# Designing an antibody against acylphosphatase

The target is acylphosphatase from Xanthomonas euvesicatoria pv. vesicatoria: MQAARFVVSGVVQGVWYRASTRQRAVALGLVGHARNQADGSVEVVAAGSAAALDALEAWLWQGPPAATVAAVTRTACAVPPTEDFVTG

The starting antibody Fv, with each chain numbered sequentially, is: VH: EVQLVQSGAEVKKPGESLKISCKGSGYTFTYDLAGWVRQMPGKGLEWMGMIDMDDGETYYSEKFKVQVTISADKSISTAYLQWSSLKASDTAMYYCARILSSGRFLIIYWGQGTLVTVSS VL: DIVMTQTPLSLSVTPGQPASISCRSSQSLLVGDGNNLLHWYLQKPGQSPQLLIYEASNRASGVPDRFSGSGSGTDFTLKISRVEAEDVGVYYCMQTFEAPYTFGQGTKVEIK

Here is the predicted structure of the unmutated complex.
Amino acid sequence: MQAARFVVSGVVQGVWYRASTRQRAVALGLVGHARNQADGSVEVVAAGSAAALDALEAWLWQGPPAATVAAVTRTACAVPPTEDFVTG
Amino acid sequence: EVQLVQSGAEVKKPGESLKISCKGSGYTFTYDLAGWVRQMPGKGLEWMGMIDMDDGETYYSEKFKVQVTISADKSISTAYLQWSSLKASDTAMYYCARILSSGRFLIIYWGQGTLVTVSS
Amino acid sequence: DIVMTQTPLSLSVTPGQPASISCRSSQSLLVGDGNNLLHWYLQKPGQSPQLLIYEASNRASGVPDRFSGSGSGTDFTLKISRVEAEDVGVYYCMQTFEAPYTFGQGTKVEIK
């Protein structure tokens, strides 16, 4: 069980990014959250297998069709105390 | 258990406005998206768009983007589909679909449908 | 949008005989190592769609074992080993890989 924090910048709020991220994360068996940040970025915290986290990261660079992703920054983090994936 | 109840059938004339509803009940969830699906007479199913019941963010398929408005009132767990000016080509069955989560599952539940008939 | 193409669009089956429906997507629906976000629904006459198979091959609760799903990536198949009268209706594949969700055109199954 690993966890990672991703900060996604670009045109990523108001474009179905959090909902799309949740749907992908659930399909990958990941738990965690996706949240809009005050600076216009989206924070994604996910925990699961290393392979699932790598797959999520690859998708985060793409996002849903309406999004324009400028950067995805990954850092290690503590496993969140949750058993699902939420948006906030 | 999970129930999605849509408003009743509508008979309208071209140019009239309409707002139909979908009320969800019987569940506790951490995630609730409401979608609308059109089925024209004798035709297949088409997703029109979705709304996040928590924050009101919407996503429309391109075909429907300017034709309808999707909205929600989360205090009564109700999603809406709205036309400002109906056309005869809007005659169809409209299904509410809710994408719900409890734990790690996303499950889609369906309402009973609302038949909308637009004729002069 | 992801285009979903079903074949055949209509199927007339003698009771007790097998039926097979194909669904192809315009891009892969595979997520990670094994999750295909392709689902099969049945819409019986006058009813809302009901889930038969989720994630390509998993039967939904209460669905008889004569229904099975297979395939991966872009090519998927729904099989009914022995069609019964209650299986009449329109079958749809649907993807949840990417919003907006999309359906195949539907396959009408009827008894001859």
């Amino acid at each position: 069980m690993q966890a990672a924090r991703f900060v996604v910048s670009g045109v990523v709020q108001g474009v179905w990014y959090r909902a799309s991220t949740r749907q992908r994360a659930v399909a990958l068996g990941l738990v965690g959250h996706a949240r809009n940040q005050a600076d216009g970025s989206v924070e994604v915290v996910a925990a699961g297998s290393a392979a699932a986290l790598d797959a999520l990261e690859a998708w985060l660079w793409q996002g849903p069709p309406a999004a324009t992703v400028a950067a995805v920054t990954r850092t290690a983090c503590a496993v969140p105390p949750t058993e699902d994936f939420v948006t906030g | 258990e999970v129930q999605l109840v849509q408003s009743g059938a509508e008979v309208k004339k071209p140019g009239e406005s309409l707002k139909i509803s979908c009320k969800g009940s019987g569940y506790t969830f951490t995630y609730d998206l409401a979608g609308w699906v059109r089925q024209m007479p004798g035709k297949g199913l088409e997703w029109m768009g979705m709304i996040d019941m928590d924050d009101g963010e919407t996503y429309y398929s391109e075909k429907f983007k300017v034709q309808v408005t999707i909205s929600a009132d989360k205090s009564i767990s109700t999603a809406y589909l709205q036309w400002s000016s109906l056309k005869a080509s809007d005659t169809a069955m409209y299904y509410c679909a809710r994408i719900l989560s409890s734990g790690r599952f996303l499950i889609i539940y369906w309402g009973q449908g609302t038949l909308v008939t637009v004729s002069s | 949008d992801i285009v979903m193409t079903q074949t055949p669009l209509s199927l007339s089956v003698t009771p007790g005989q097998p039926a097979s429906i194909s669904c192809r997507s315009s891009q892969s629906l595979l997520v990670g190592d094994g999750n295909n976000l392709l689902h099969w629904y049945l819409q019986k006459p006058g009813q809302s769609p009901q889930l038969l198979i989720y994630e390509a091959s998993n039967r939904a609760s209460g669905v008889p074992d004569r229904f099975s799903g297979s395939g991966s990536g872009t090519d998927f198949t729904l099989k009914i080993s022995r069609v019964e009268a209650e299986d009449v209706g329109v079958y749809y594949c649907m993807q949840t890989f990417e919003a907006p969700y999309t359906f195949g055109q539907g396959t009408k199954v009827e008894i001859k």

All structures and binding outcomes here are computed predictions rather than measurements.

## The light-chain edge and the heavy-chain loops

Trial 1 makes the light-chain swap E98T, replacing a CDR-L3 glutamate that rests against target Pro65. The variant is predicted to lower affinity, so the starting design remains the baseline. Light-chain Thr98 only grazes target Pro64 and Pro65, and light-chain Tyr101 loses its packing against target Gln23. The branched threonine is probably too short to cover the proline ring.

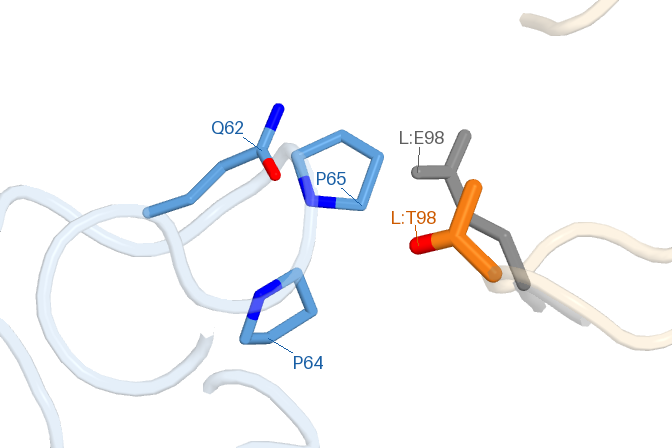
Light-chain E98T beside target Gln62, Pro64 and Pro65, with the old side chain gray, the new one orange and target residues blue. Throughout, dashed lines are the polar contacts of just the one model drawn; the text counts only contacts that most of the models share.

Trial 2 combines heavy-chain I51F and E57M with light-chain G32V. Heavy-chain Glu57 lies against target Gly14 and Trp16, hydrogen-bonds to the backbone of Val15 and Trp16, and forms a salt bridge with Arg18. Heavy-chain Ile51 brushes target Trp16, and light-chain Gly32 brushes target Leu28. The computed verdict is strongly destabilizing for binding, and the baseline stays. No reliable complex emerges. Methionine cannot reproduce the carboxylate's polar bonds, a plausible cause, although the other swaps may contribute.

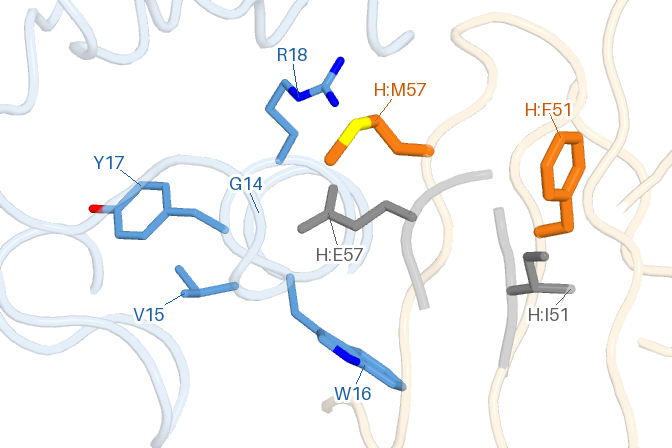
Heavy-chain E57M and I51F beside target residues Gly14 through Arg18.

Trial 3 introduces heavy-chain D54S and L106E with light-chain G34V. Of the old residues, only heavy-chain Leu106 makes steady contact, leaning on target Gln23 and Val26. This binder is predicted to outperform the baseline, and all three swaps carry forward.

Heavy-chain Glu106 forms a salt bridge with target Arg22, while heavy-chain Ser54 and Asp52 hydrogen-bond to target Thr87. Heavy-chain Thr30 and Tyr31 gain packing against target Asp84 and Thr87, respectively; light-chain Val34 finds no steady partner. The added polar bonds likely help, but no single swap can take the credit.

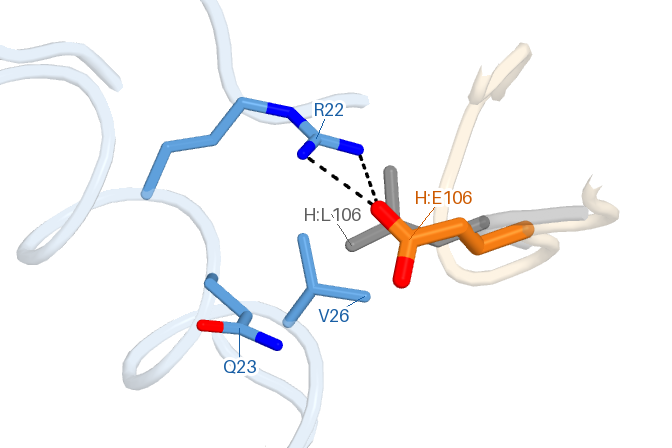
Heavy-chain L106E beside target Arg22, Gln23 and Val26.

Trial 4 makes heavy-chain E57W alone, replacing the glutamate that engages target Gly14, Val15, Trp16 and Arg18. The variant is predicted to lower affinity sharply and is dropped. Its placement on the target is uncertain. A bulky, neutral indole probably cannot stand in for a carboxylate that both accepts backbone hydrogen bonds and pairs with arginine.

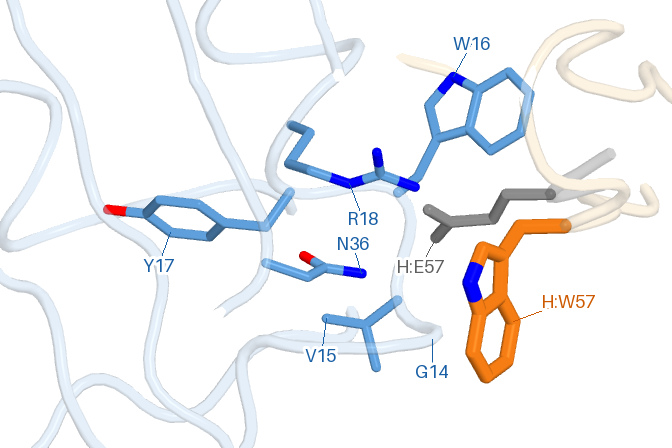
Heavy-chain E57W beside target Gly14 through Arg18 and Asn36.

Trial 5 tests heavy-chain G103I in CDR-H3, where glycine skims target Glu83, Asp84 and Phe85. The computed verdict is roughly neutral for binding, and glycine stays. The isoleucine just reaches target Val26. Heavy-chain Thr30 releases target Asp84, while heavy-chain Tyr31 leaves target Arg22 to hydrogen-bond with Asp84 and lie against it and Val86. These gains and losses may cancel.

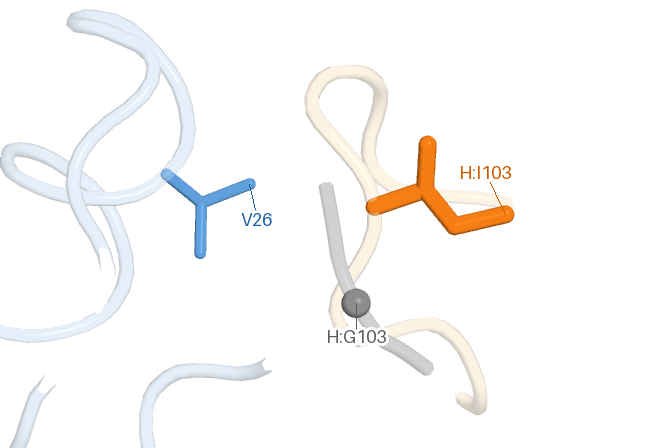
Heavy-chain G103I near target Val26, with the old binder superimposed on the new pose.

## CDR-H1, CDR-L3 and their neighbors

Trial 6 combines heavy-chain T30F and E57Q with light-chain Y101H. Heavy-chain Thr30 touches and hydrogen-bonds to target Asp84, heavy-chain Glu57 holds the target's Trp16 loop and Arg18, and light-chain Tyr101 grazes target Gln23. This binder is predicted to fall far below the baseline and is discarded. No dependable binding geometry is found. Glutamine keeps glutamate's shape without its charge, hinting that the charge matters, though the accompanying swaps prevent a firm conclusion.

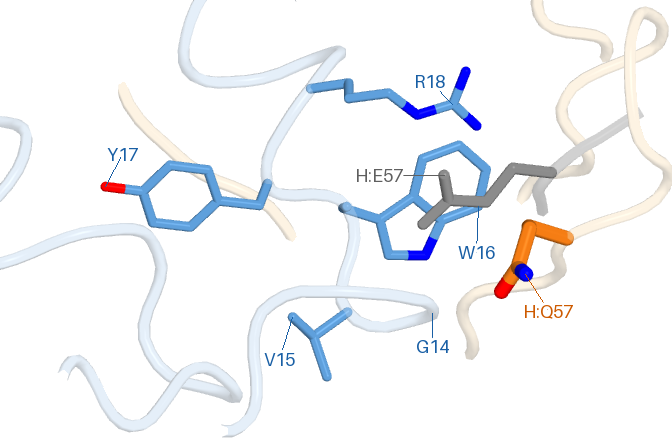
Heavy-chain E57Q beside target residues Gly14 through Arg18.

Trial 7 makes heavy-chain I99L and I108M with light-chain E98Q. Neither isoleucine contacts the target steadily, while light-chain Glu98 rests on target Pro65. The variant is predicted to enhance affinity and becomes the baseline. Light-chain Gln98 keeps the proline contact, heavy-chain Leu99 lightly meets target Arg22, and heavy-chain Met108 has no steady target partner. Glutamine apparently supplies the reach that threonine lacks, but the contacts do not explain the gain.

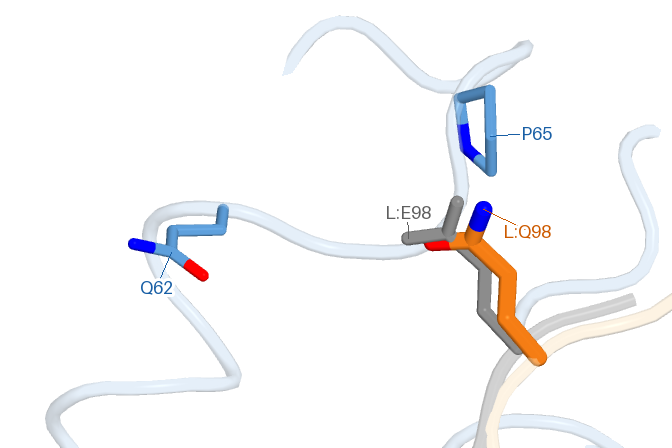
Light-chain E98Q beside target Gln62 and Pro65.

Trial 8 tests heavy-chain L33M, at a CDR-H1 leucine that sits against target Trp16. The computed verdict is about neutral for binding, so leucine remains. Methionine covers the same tryptophan, and heavy-chain Arg104 gains contact with target Glu83. Either hydrophobic side chain seems adequate beside the indole ring.

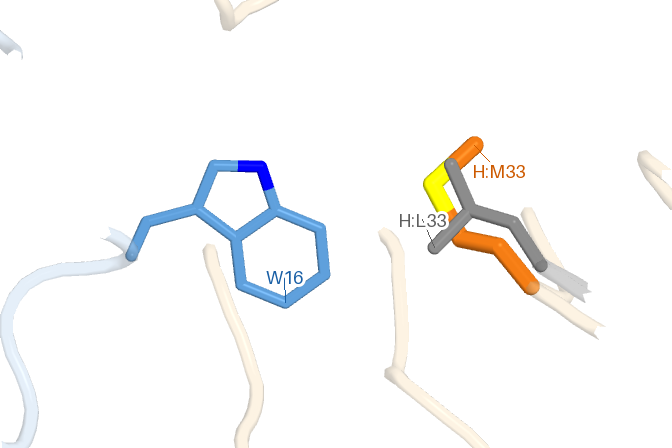
Heavy-chain L33M beside target Trp16.

## Around CDR-H2 and CDR-H3

Trial 9 combines heavy-chain D55Q, T58V and G103Y. The aspartate forms a salt bridge with target Arg18, the threonine brushes target Trp16, and the glycine skims target Glu83 and Asp84. This binder is predicted to underperform the baseline by a wide margin and is set aside.

The antibody shifts on the target. Heavy-chain Gln55 hydrogen-bonds to target Arg18 and lies against it and Gly88, while heavy-chain Val58 makes only glancing contacts. Heavy-chain Tyr103 meets target Val26 and Ala27 and makes a backbone hydrogen bond with Gln23. Meanwhile, heavy-chain Thr30 and Tyr31 lose target Asp84 and Thr87, respectively. The new contacts apparently cannot repay these losses and the missing salt bridge.

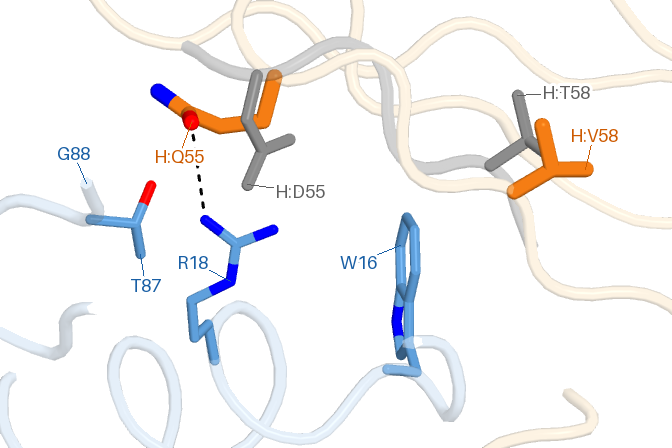
Heavy-chain D55Q and T58V beside target Trp16, Arg18, Thr87 and Gly88.

Trial 10 makes heavy-chain I51V, shortening a residue in marginal contact with target Trp16. The variant is predicted to lower affinity, and isoleucine stays. Valine makes the same faint contact, but heavy-chain Thr30 loses its hydrogen bond to target Asp84. New contacts join heavy-chain Arg104 to target Gly29 and light-chain Tyr101 to target Gln23. Local contacts do not explain the decline; isoleucine may support the loop from within.

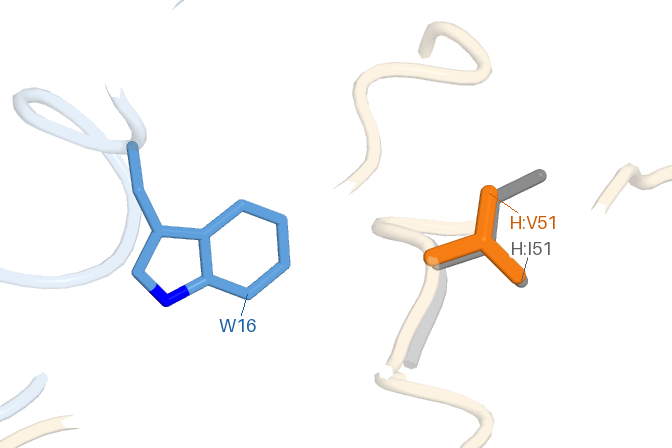
Heavy-chain I51V near target Trp16.

Trial 11 combines the heavy-chain reversions E106L and M108I with light-chain F97L. The glutamate pairs with target Arg22, the methionine has no steady target contact, and the phenylalanine lies along target Arg24. The computed verdict is strongly destabilizing for binding, leaving the baseline unchanged.

Heavy-chain Leu106 touches target Gln23 but cannot keep the salt bridge, and light-chain Leu97 scarcely reaches target Arg24. Hydrogen bonds from heavy-chain Ser101 to target Arg22 and from heavy-chain Thr30 to target Asp84 also disappear. A looser hold on both arginines probably contributes.

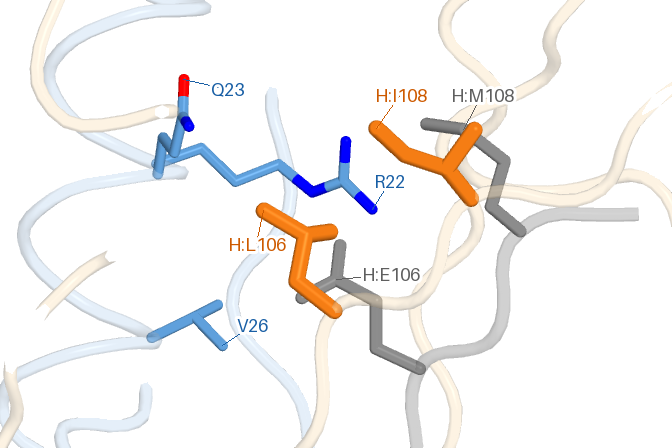
Heavy-chain E106L and M108I with target Arg22, Gln23 and Val26.

Trial 12 tests heavy-chain S102K, at a serine with no lasting target contact. This binder is predicted to outperform the baseline slightly and replaces it. The lysine only brushes target Asp84, so a weak attraction between opposite charges may account for the small gain.

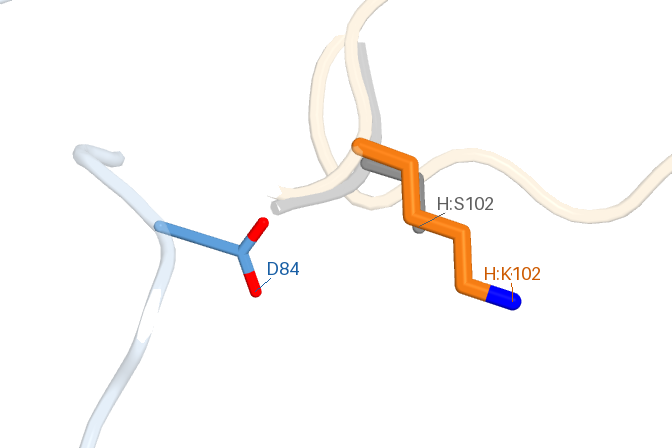
Heavy-chain S102K near target Asp84.

Trial 13 makes heavy-chain D52K, replacing an aspartate that rests against target Trp16 and hydrogen-bonds to Thr87. The variant is predicted to lower affinity greatly and is not kept. Lysine retains the hydrogen bond but loses the tryptophan packing and brings positive charge close to target Arg18. Heavy-chain Thr30, Tyr31 and Glu57 also lose some packing. Charge repulsion is the likely cause.

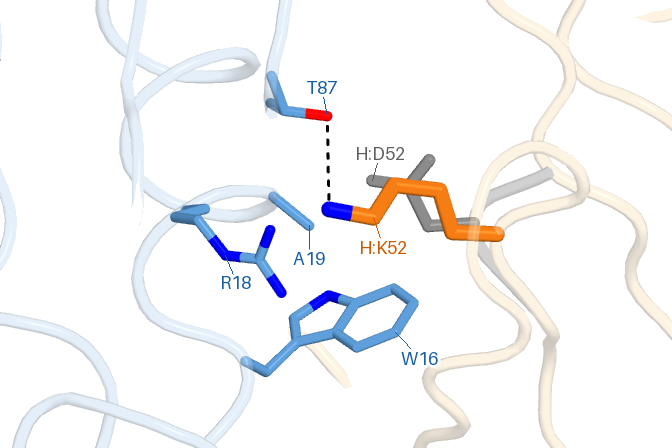
Heavy-chain D52K beside target Trp16, Arg18, Ala19 and Thr87.

Trial 14 combines heavy-chain S54D and E106P with light-chain Q98T. The serine hydrogen-bonds to target Thr87, the glutamate pairs with target Arg22, and the glutamine covers target Pro65. The computed verdict is strongly destabilizing for binding, and the baseline stands.

Heavy-chain Asp54 takes over the salt bridge to target Arg22, heavy-chain Pro106 meets target Val26, and light-chain Thr98 again only grazes target Pro64 and Pro65. Heavy-chain Thr30 and Ser101 lose their hydrogen bonds to target Asp84 and Arg22, respectively. Pairing the arginine from another position apparently cannot offset the combined losses, and proline may also distort CDR-H3.

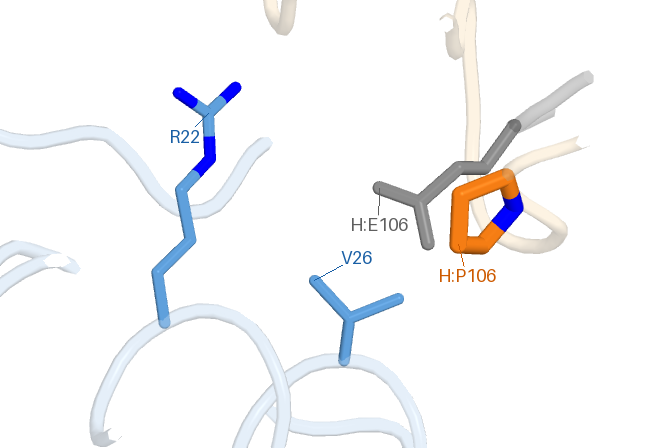
Heavy-chain E106P beside target Arg22 and Val26.

## The whole interface

The best design is the baseline set in trial 12, predicted to bind far better than the start and with a confidently modelled interface. It carries heavy-chain D54S, I99L, S102K, L106E and I108M, plus light-chain G34V and E98Q.

Its sequence is: VH: EVQLVQSGAEVKKPGESLKISCKGSGYTFTYDLAGWVRQMPGKGLEWMGMIDMSDGETYYSEKFKVQVTISADKSISTAYLQWSSLKASDTAMYYCARLLSKGRFEIMYWGQGTLVTVSS VL: DIVMTQTPLSLSVTPGQPASISCRSSQSLLVGDVNNLLHWYLQKPGQSPQLLIYEASNRASGVPDRFSGSGSGTDFTLKISRVEAEDVGVYYCMQTFQAPYTFGQGTKVEIK

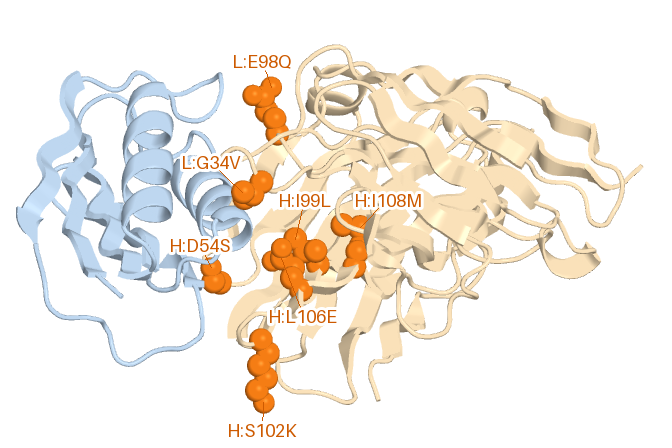
The final complex, with the target pale blue, the binder pale orange and side chains that differ from the start as orange spheres.

The predictions favor acidic partners for two target arginines: heavy-chain Asp55 and Glu57 for Arg18, and heavy-chain Glu106 for Arg22. Heavy-chain Glu57 also holds the target backbone, and every variant replacing it loses a reliable pose. Target Trp16 is best surrounded by heavy-chain Met50, Asp52, Tyr59 and a leucine or methionine at position 33. Small polar side chains suit target Asp84 and Thr87, supplied by heavy-chain Thr30, Asp52 and Ser54.

On the light chain, the favored design keeps hydrophobic Val31, Leu37 and Phe97 against the target patch of Arg24, Ala27 and Leu28, and a side chain as long as glutamine at position 98 against target Pro65. The predictions argue against positive charge near target Arg18, threonine at light-chain position 98, shortening heavy-chain Ile51, and trading established salt bridges for extra packing.